# Side-chain swaps in a minibinder against an MPN domain-containing protein

The binder covers a patch of strands and loops, mixing hydrophobic and charged side chains, on an MPN domain-containing protein from Candidatus Paceibacterota.

Target: MAKQKPRLREKLKAMGLSNLTDQELCTLILGSGTKRCHVKTLAKKFLQKFPLQNLHQTPVKELTQLAGIGTAKATKLLAGVELGRRNALPPIQKILSPNQALTHLQDLRDKTKEHTVCLYLNARSELLKIETVAIGGLNYSLMEPKEILSSALTLPAAAFILAHNHPSGNANPSDADKDSSQKLLKVSEQLGIRFLDHLIIAKQTHFSFQEAGLLS

Starting design, a helical minibinder of 71 residues: MTREEKIEALKEELRRRKKTRYRYARFLIEEALRAVERGNFEDAFYLLRDVAEILRRDGEELLELLEEVVR

Co-folded model of the target and the binder:
């Protein structure tokens, strides 16, 4: 019976749990493989078939259908997940890219009026608040620094991402969008609050000022 | 998409990345510097780990575009 190598436990001691991959954590929980399958390979196969997000809802019977996973291994995996789930803090929602910001903004794609939304972040890029800062029925909604930055100063936030939708389906920025973003960038820099990105969201596309080099 | 179209898409993305200021990563580098200055090396570690993830993801996206051209 294959056993977990001492190297993984030594990695844990040296670097802590947060530096282990999901596969490495699963390997630790499984403990051993089978005669036909090394524990590391077994862990990889398990995670490919059973995504962690849904694991707590998966019956033992379903887990044991994977070769190499018997009742003992399945119950250990489920017990570990359940202990974690019962004691988890709310998920930390980091925003490290335009795509991660977009996951919070999908409802804007279908709005018929222009909504200006701000994602406020702490010094670790963790989401503090999503705030609608303007709803316009007009094609030229202004992004006034006062409305956007007042919440940042109160939270406080270290950074923010601005977003608005274009109901037209065209994600390209207007000259007004560019001018307003330049004004906001100047004021935010003076206040020491980082304006990370301006996202324009259309029904099927988006535009990132940061990616286009328009917040230089 | 034809091969020529894939090449043009890759060129356009490379031009865009030349303009990118990596503001998400630069923000975290600035915060990591402040954490080091305060002696909070644990915070600095996690901030820089996130910087590494940003840069890795950017590089992987470019490699995926290149793979589409060569396939």
């Amino acid at each position: 019976m294959a056993k977990q190598k001492p190297r993984l436990r030594e990695k844990l001691k040296a670097m802590g749990l947060s530096n282990l991959t999901d596969q490495e954590l699963c390997t630790l929980i499984l403990g051993s493989g089978t005669k036909r399958c090394h524990v590391k390979t077994l862990a990889k196969k398990f995670l490919q078939k059973f995504p962690l997000q849904n694991l707590h809802q998966t019956p033992v019977k379903e887990l044991t259908q994977l070769a190499g996973i018997g009742t003992a291994k399945a119950t250990k995996l489920l017990a570990g997940v359940e202990l974690g789930r019962r004691n988890a803090l709310p998920p930390i929602q980091k925003i490290l890219s335009p795509n991660q910001a977009l996951t919070h903004l999908q409802d804007l794609r279908d709005k018929t009026k222009e909504h200006t939304v701000c994602l406020y972040l702490n010094a670790r890029s963790e989401l503090l608040k999503i705030e609608t800062v303007a709803i316009g029925g007009l094609n030229y909604s202004l992004m006034e620094p006062k409305e956007i930055l007042s919440s940042a100063l109160t939270l406080p936030a270290a950074a923010f991402i601005l977003a608005h939708n274009h109901p037209s389906g065209n994600a390209n920025p207007s000259d007004a969008d560019k001018d307003s973003s330049q004004k906001l960038l100047k004021v935010s820099e003076q206040l020491g609050i980082r304006f990370l990105d301006h996202l324009i969201i259309a029904k099927q596309t988006h535009f990132s000022f940061q990616e286009a080099g328009l917040l230089s | 998409m034809t091969r020529e179209e894939k090449i043009e898409a890759l060129k356009e993305e490379l031009r865009r990345r030349k303009k990118t200021r990596y503001r998400y990563a630069r923000f975290l580098i600035e915060e990591a510097l402040r954490a080091v200055e305060r002696g909070n090396f644990e915070d600095a570690f996690y901030l820089l780990r996130d910087v590494a993830e940003i840069l890795r993801r950017d590089g992987e996206e470019l490699l995926e575009l290149l793979e589409e051209v060569v396939r």

The binder's second helix lies across target L96, I161 and L196, while its third meets target K94 and R124. All structures and binding effects here are computed rather than measured, and may be mistaken. Each variant modifies the binder in the best design so far and is compared with that design.

## 1. Y24Q

Binder Y24 packs against target L96, S97, P98, I161, L196 and Q210 and hydrogen-bonds to D197. The predicted effect of Y24Q is much weaker binding. No reliable pose emerges, probably because glutamine cannot fill this largely hydrophobic site as a ring does.

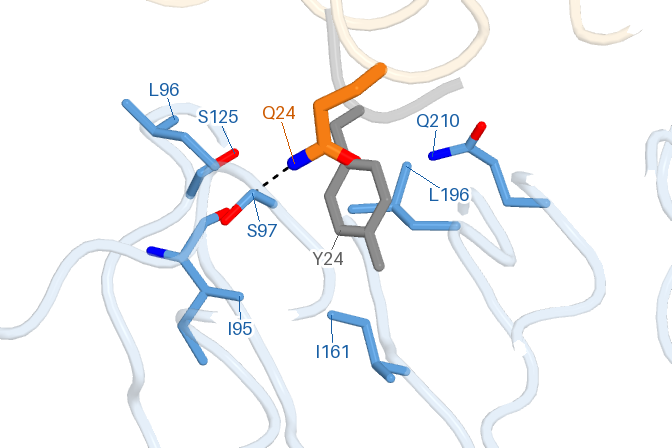
Y24Q near target L96, I161 and L196, with the old side chain gray, the new one orange and target residues blue. Here and below, any dashes link polar atoms that lie close in one sampled model; the text follows the consensus of the predictions, so the two can differ.

## 2. K19F, T20H and L47W

Binder K19 touches target A212, T20 hydrogen-bonds to the E211 backbone, and L47 rests against R124. Together, these swaps make the predicted interaction far weaker. The binder's placement becomes uncertain; the added rings may crowd the interface, but no single swap can be blamed.

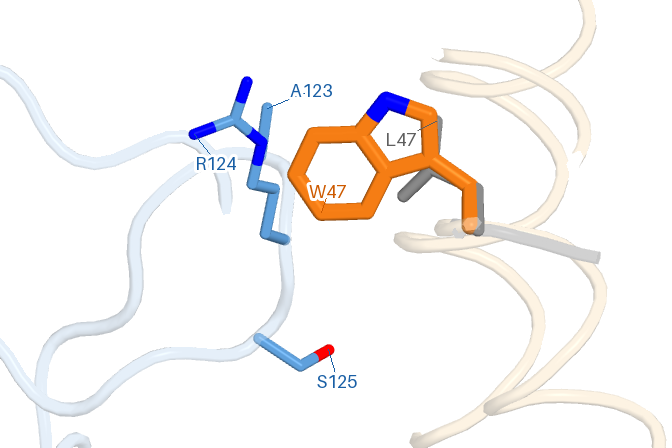
L47W, laid onto the earlier pose, beside target A123, R124 and S125.

## 3. D50R

Binder D50 forms a salt bridge with target K94 and touches L96. With D50R, the binder is expected to rank below the best design so far. The model settles on no trustworthy pose, plausibly because a long, positive side chain fits poorly beside a lysine.

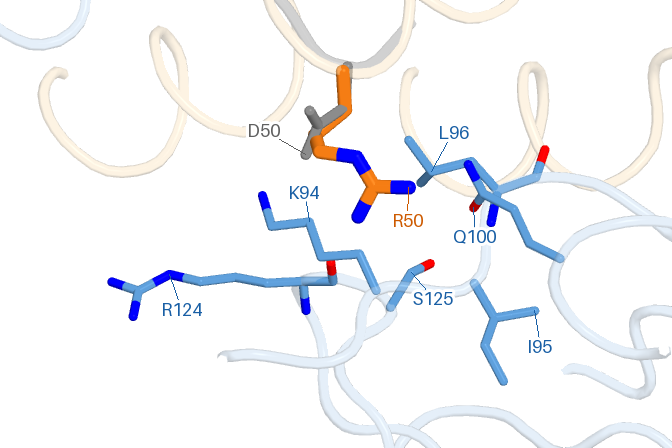
D50R, laid onto the earlier pose, near target K94, L96 and R124.

## 4. R23K

Binder R23 hydrogen-bonds to the backbone of target F195 and L215 and packs against L196, Q210 and L215. The R23K variant is predicted to be a weaker binder, and its pose is uncertain. Lysine keeps the charge, so what matters is probably arginine's branched tip, which can span separate backbone groups.

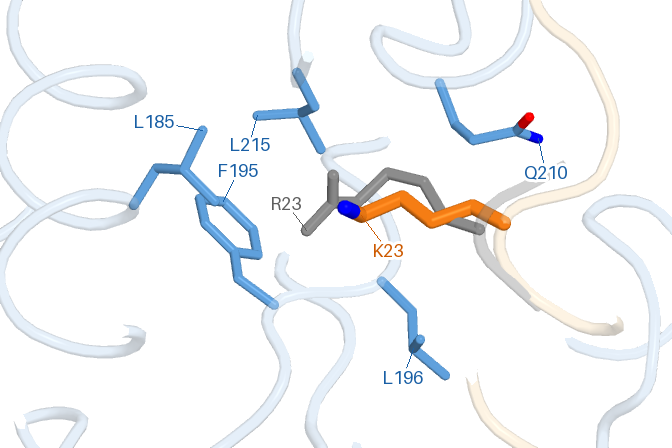
R23K among target F195, L196, Q210 and L215.

## 5. Y24F, F27M and E30L

Binder Y24 hydrogen-bonds to target D197, F27 lies against A123, A158, A159, R194 and L196, and E30 pairs with R194. The computed binding outlook for these swaps is strongly negative, and no dependable pose appears. A hydroxyl, a ring and a charge disappear together, so their costs cannot be separated.

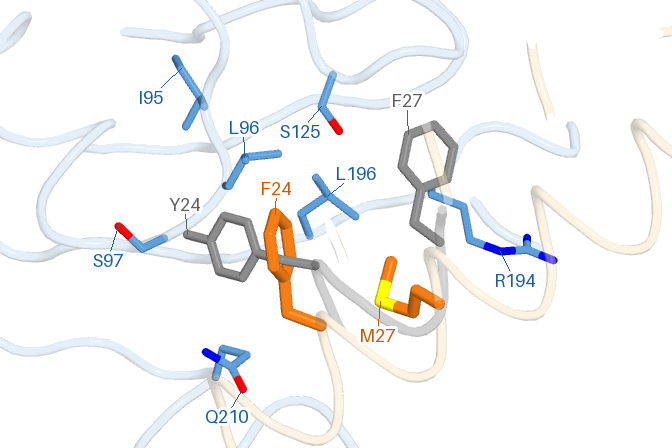
Y24F and F27M, laid onto the earlier pose, near target L96, R194 and L196.

## 6. L47N

Binder L47 packs against target R124. The predicted effect of L47N is stronger binding, and the swap is carried forward. N47 hydrogen-bonds to the backbone of target A123, and binder Y46 now packs against R124. A compact amide seems to suit this loop because it can engage the exposed backbone, which leucine's side chain cannot.

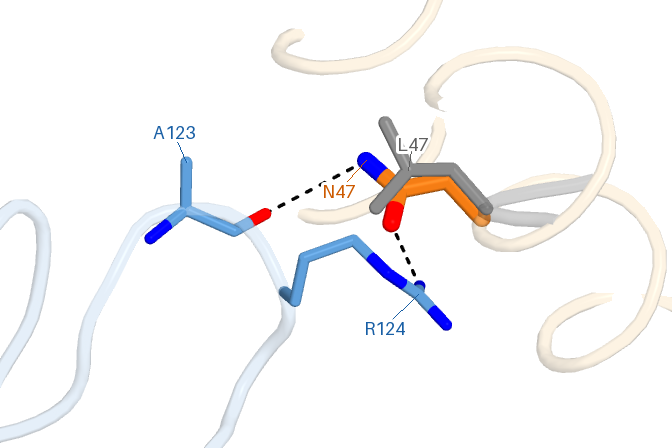
L47N beside target A123 and R124, with the old binder laid onto the new pose.

## 7. K19V

Binder K19 rests on target A212. K19V makes the modelled interaction weaker than in the best design so far. Valine touches target G213 instead, and binder R16 stops packing against E211, suggesting that the shorter side chain loosens this edge of the interface.

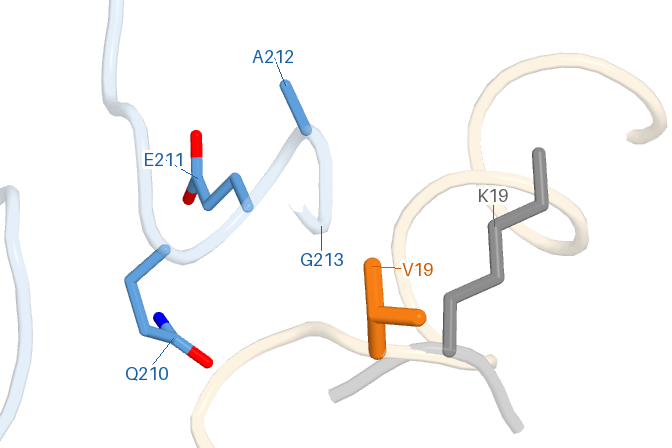
K19V near target E211, A212 and G213.

## 8. F27L

Binder F27 sits among target A123, A158, A159, R194 and L196. With F27L, the binder is expected to rank far below the best design so far, and it cannot be placed with confidence. Hydrophobicity alone appears insufficient: a hollow lined by small alanines probably needs the broad ring to fill it.

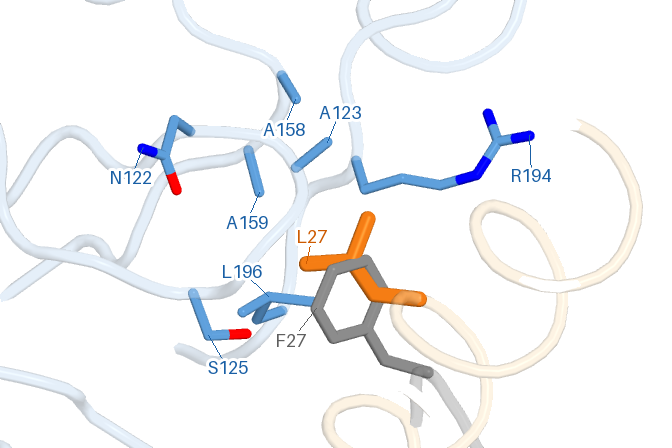
F27L among target A123, A158, A159 and L196.

## 9. F27Y, E31P and E42I

Binder F27 occupies that same hollow, E31 touches target A123, and E42 has no steady contact. This variant is predicted to be a much weaker binder, without a reliable pose. Proline may distort the second helix, or the added hydroxyl may not fit, but neither effect is isolated.

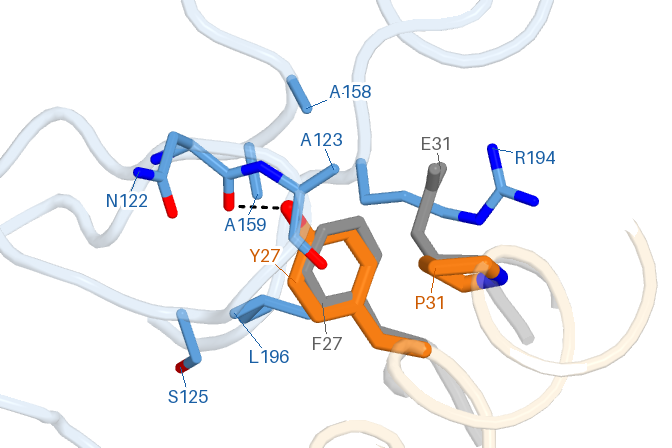
F27Y and E31P near target A123, A159 and R194.

## 10. D50S

Binder D50 still pairs with target K94 and touches L96. The predicted outlook for D50S is favorable, and the swap is kept. Serine hydrogen-bonds to K94 and still touches L96. Binder E42 gains a hydrogen bond to target S18 and a salt bridge with R124, and F27 reaches S125, although R23 leaves L196. Taken with D50R, this suggests that a small polar side chain matters more here than negative charge.

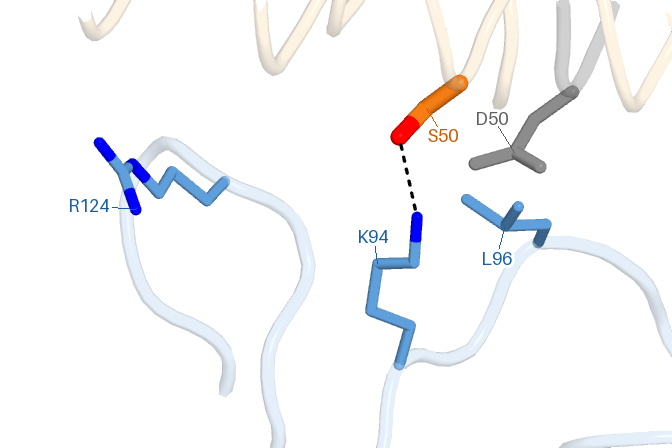
D50S near target K94, L96 and R124.

## 11. Y22N

Binder Y22, in the loop before the second helix, hydrogen-bonds to target Q210 through its backbone. The computed effect of Y22N is much stronger binding, so it is retained. N22 only grazes Q210, but binder R23 now makes a backbone hydrogen bond to it and regains L196, while V70 reaches target A14. Binder Y24 loses target I95 and L196, and F27 loses S125. The benefit is probably indirect, with asparagine letting the loop settle differently.

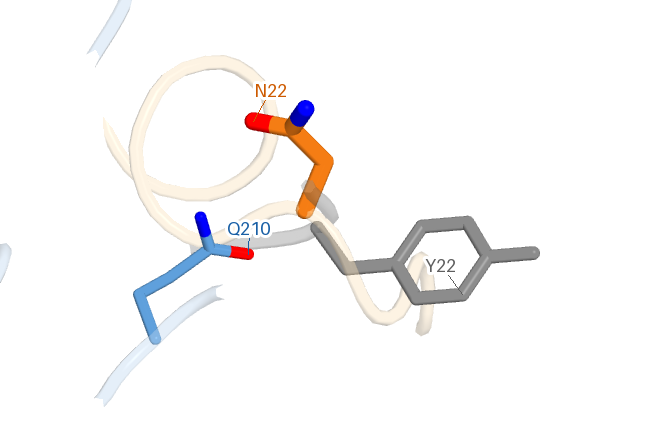
Y22N beside target Q210.

## 12. R34K, A35M and D43N

Binder R34 lies near the like-charged target R194, A35 has no steady contact, and D43 forms a salt bridge with R124. These swaps make the predicted interaction far weaker. K34 has no lasting contact, M35 touches target A123, and N43 only hydrogen-bonds to R124. Binder F45 gains target N19, but Y46 stops packing on E126, and the salt bridges from binder E42 to R124 and E53 to K94 vanish. Lost charge pairing is a plausible cause, though no swap is tested alone.

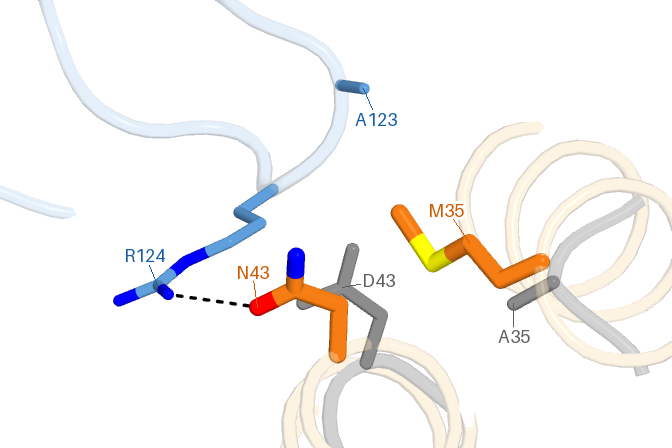
D43N and A35M near target R124 and A123.

## 13. R23K, Y24D and D43E

Binder R23 grips the target backbone, Y24 hydrogen-bonds to target D197, and D43 pairs with R124. With these swaps, the binder is predicted to rank far lower, and no credible pose is found. R23K is already unfavorable alone, and Y24D probably compounds it by replacing the ring with an acid near D197. The share due to D43E is unknown.

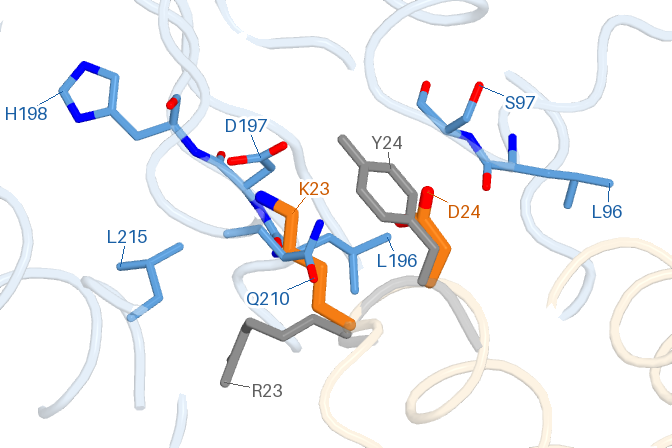
Y24D and R23K, laid onto the earlier pose, near target L196, D197 and L215.

## 14. Y24L, F45Y and N47Y

Binder Y24 fills its site beside target D197, F45 touches M15, and N47 hydrogen-bonds to the A123 backbone. This variant is expected to bind much more weakly. L24 touches only target L96 and L196, Y45 has no steady contact, and Y47 packs against R124 without the backbone bond. Binder R23, E42 and Y46 also lose polar contacts, so the damage may well be shared.

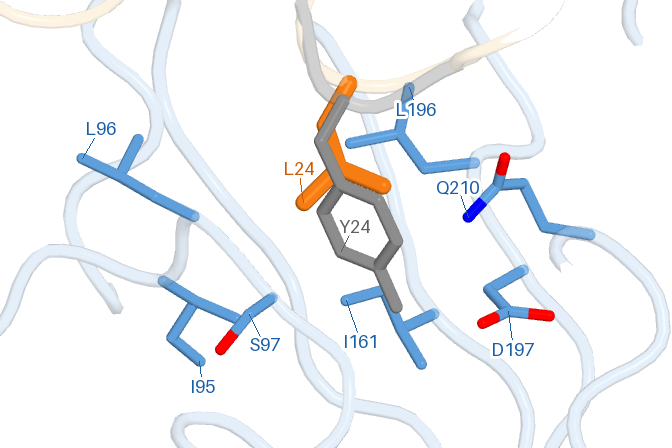
Y24L among target L96, I161, L196 and D197.

## 15. R49E

Binder R49 hydrogen-bonds to target N19 and the S18 backbone. The predicted outlook for R49E is unfavorable. Glutamate finds no lasting partner, and binder E42 loses contacts with target M15, G16 and N19. Arginine's reach and hydrogen-bond donors probably help hold the third helix against this segment.

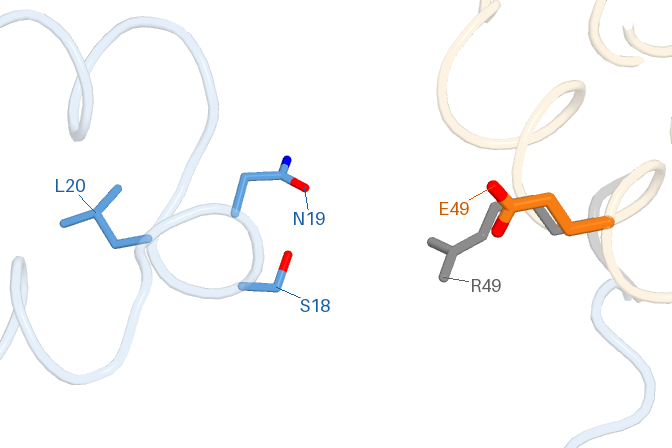
R49E near target S18, N19 and L20.

## 16. K18A, E61D and E67M

Binder K18, E61 and E67 have no steady target contacts. The predicted effect of these swaps is stronger binding, and all are kept. A18 and D61 remain without contacts, while M67 packs against target M15, as V70 now does. Binder L28 gains target S125 and F45 gains N19, though Y46 and R49 each lose some contact with N19. Hydrophobic packing around M15 could explain the gain, but the methionine is not tested alone.

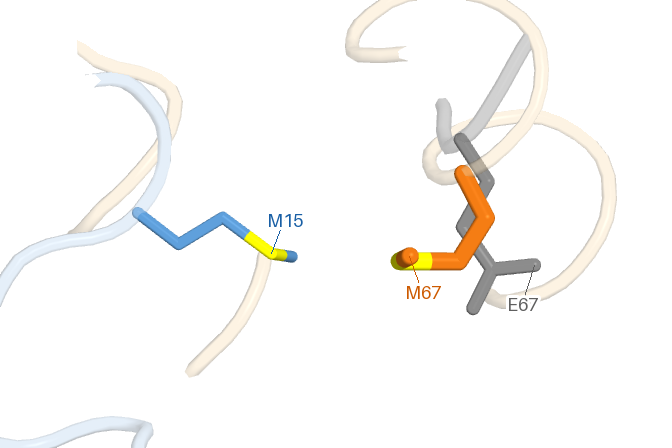
E67M beside target M15.

## What the target wants from a binder

The best design overall carries K18A, Y22N, L47N, D50S, E61D and E67M. It is predicted to bind far more strongly than the start, and its interface is modelled with confidence.

Final design: MTREEKIEALKEELRRRAKTRNRYARFLIEEALRAVERGNFEDAFYNLRSVAEILRRDGEDLLELLMEVVR

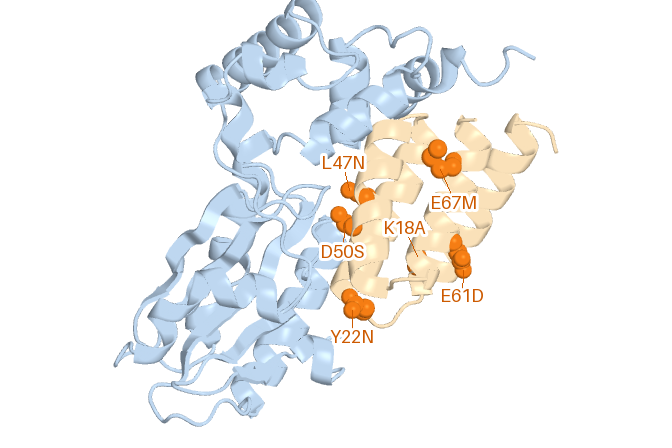
The final complex, with the target pale blue, the binder pale orange and the changed side chains as orange spheres.

The predictions favor a core of binder R23, Y24 and F27: arginine to reach the backbone of target F195 and L215, tyrosine to pack against L96 and I161 while hydrogen-bonding to D197, and phenylalanine to fill the hollow by A158 and A159. In the binder loop before them, asparagine is preferred to tyrosine at 22.

Along the binder's third helix, they favor compact polar residues at 47 and 50, facing target A123 and K94, and arginine at 49, facing N19. Less certainly, they support acids at binder 43 and 53 opposite target R124 and K94, and hydrophobic residues at 45, 67 and 70 around M15.

They argue against giving up the binder's rings at 24 and 27, and against lysine at 23, valine at 19, glutamate at 49 or arginine at 50.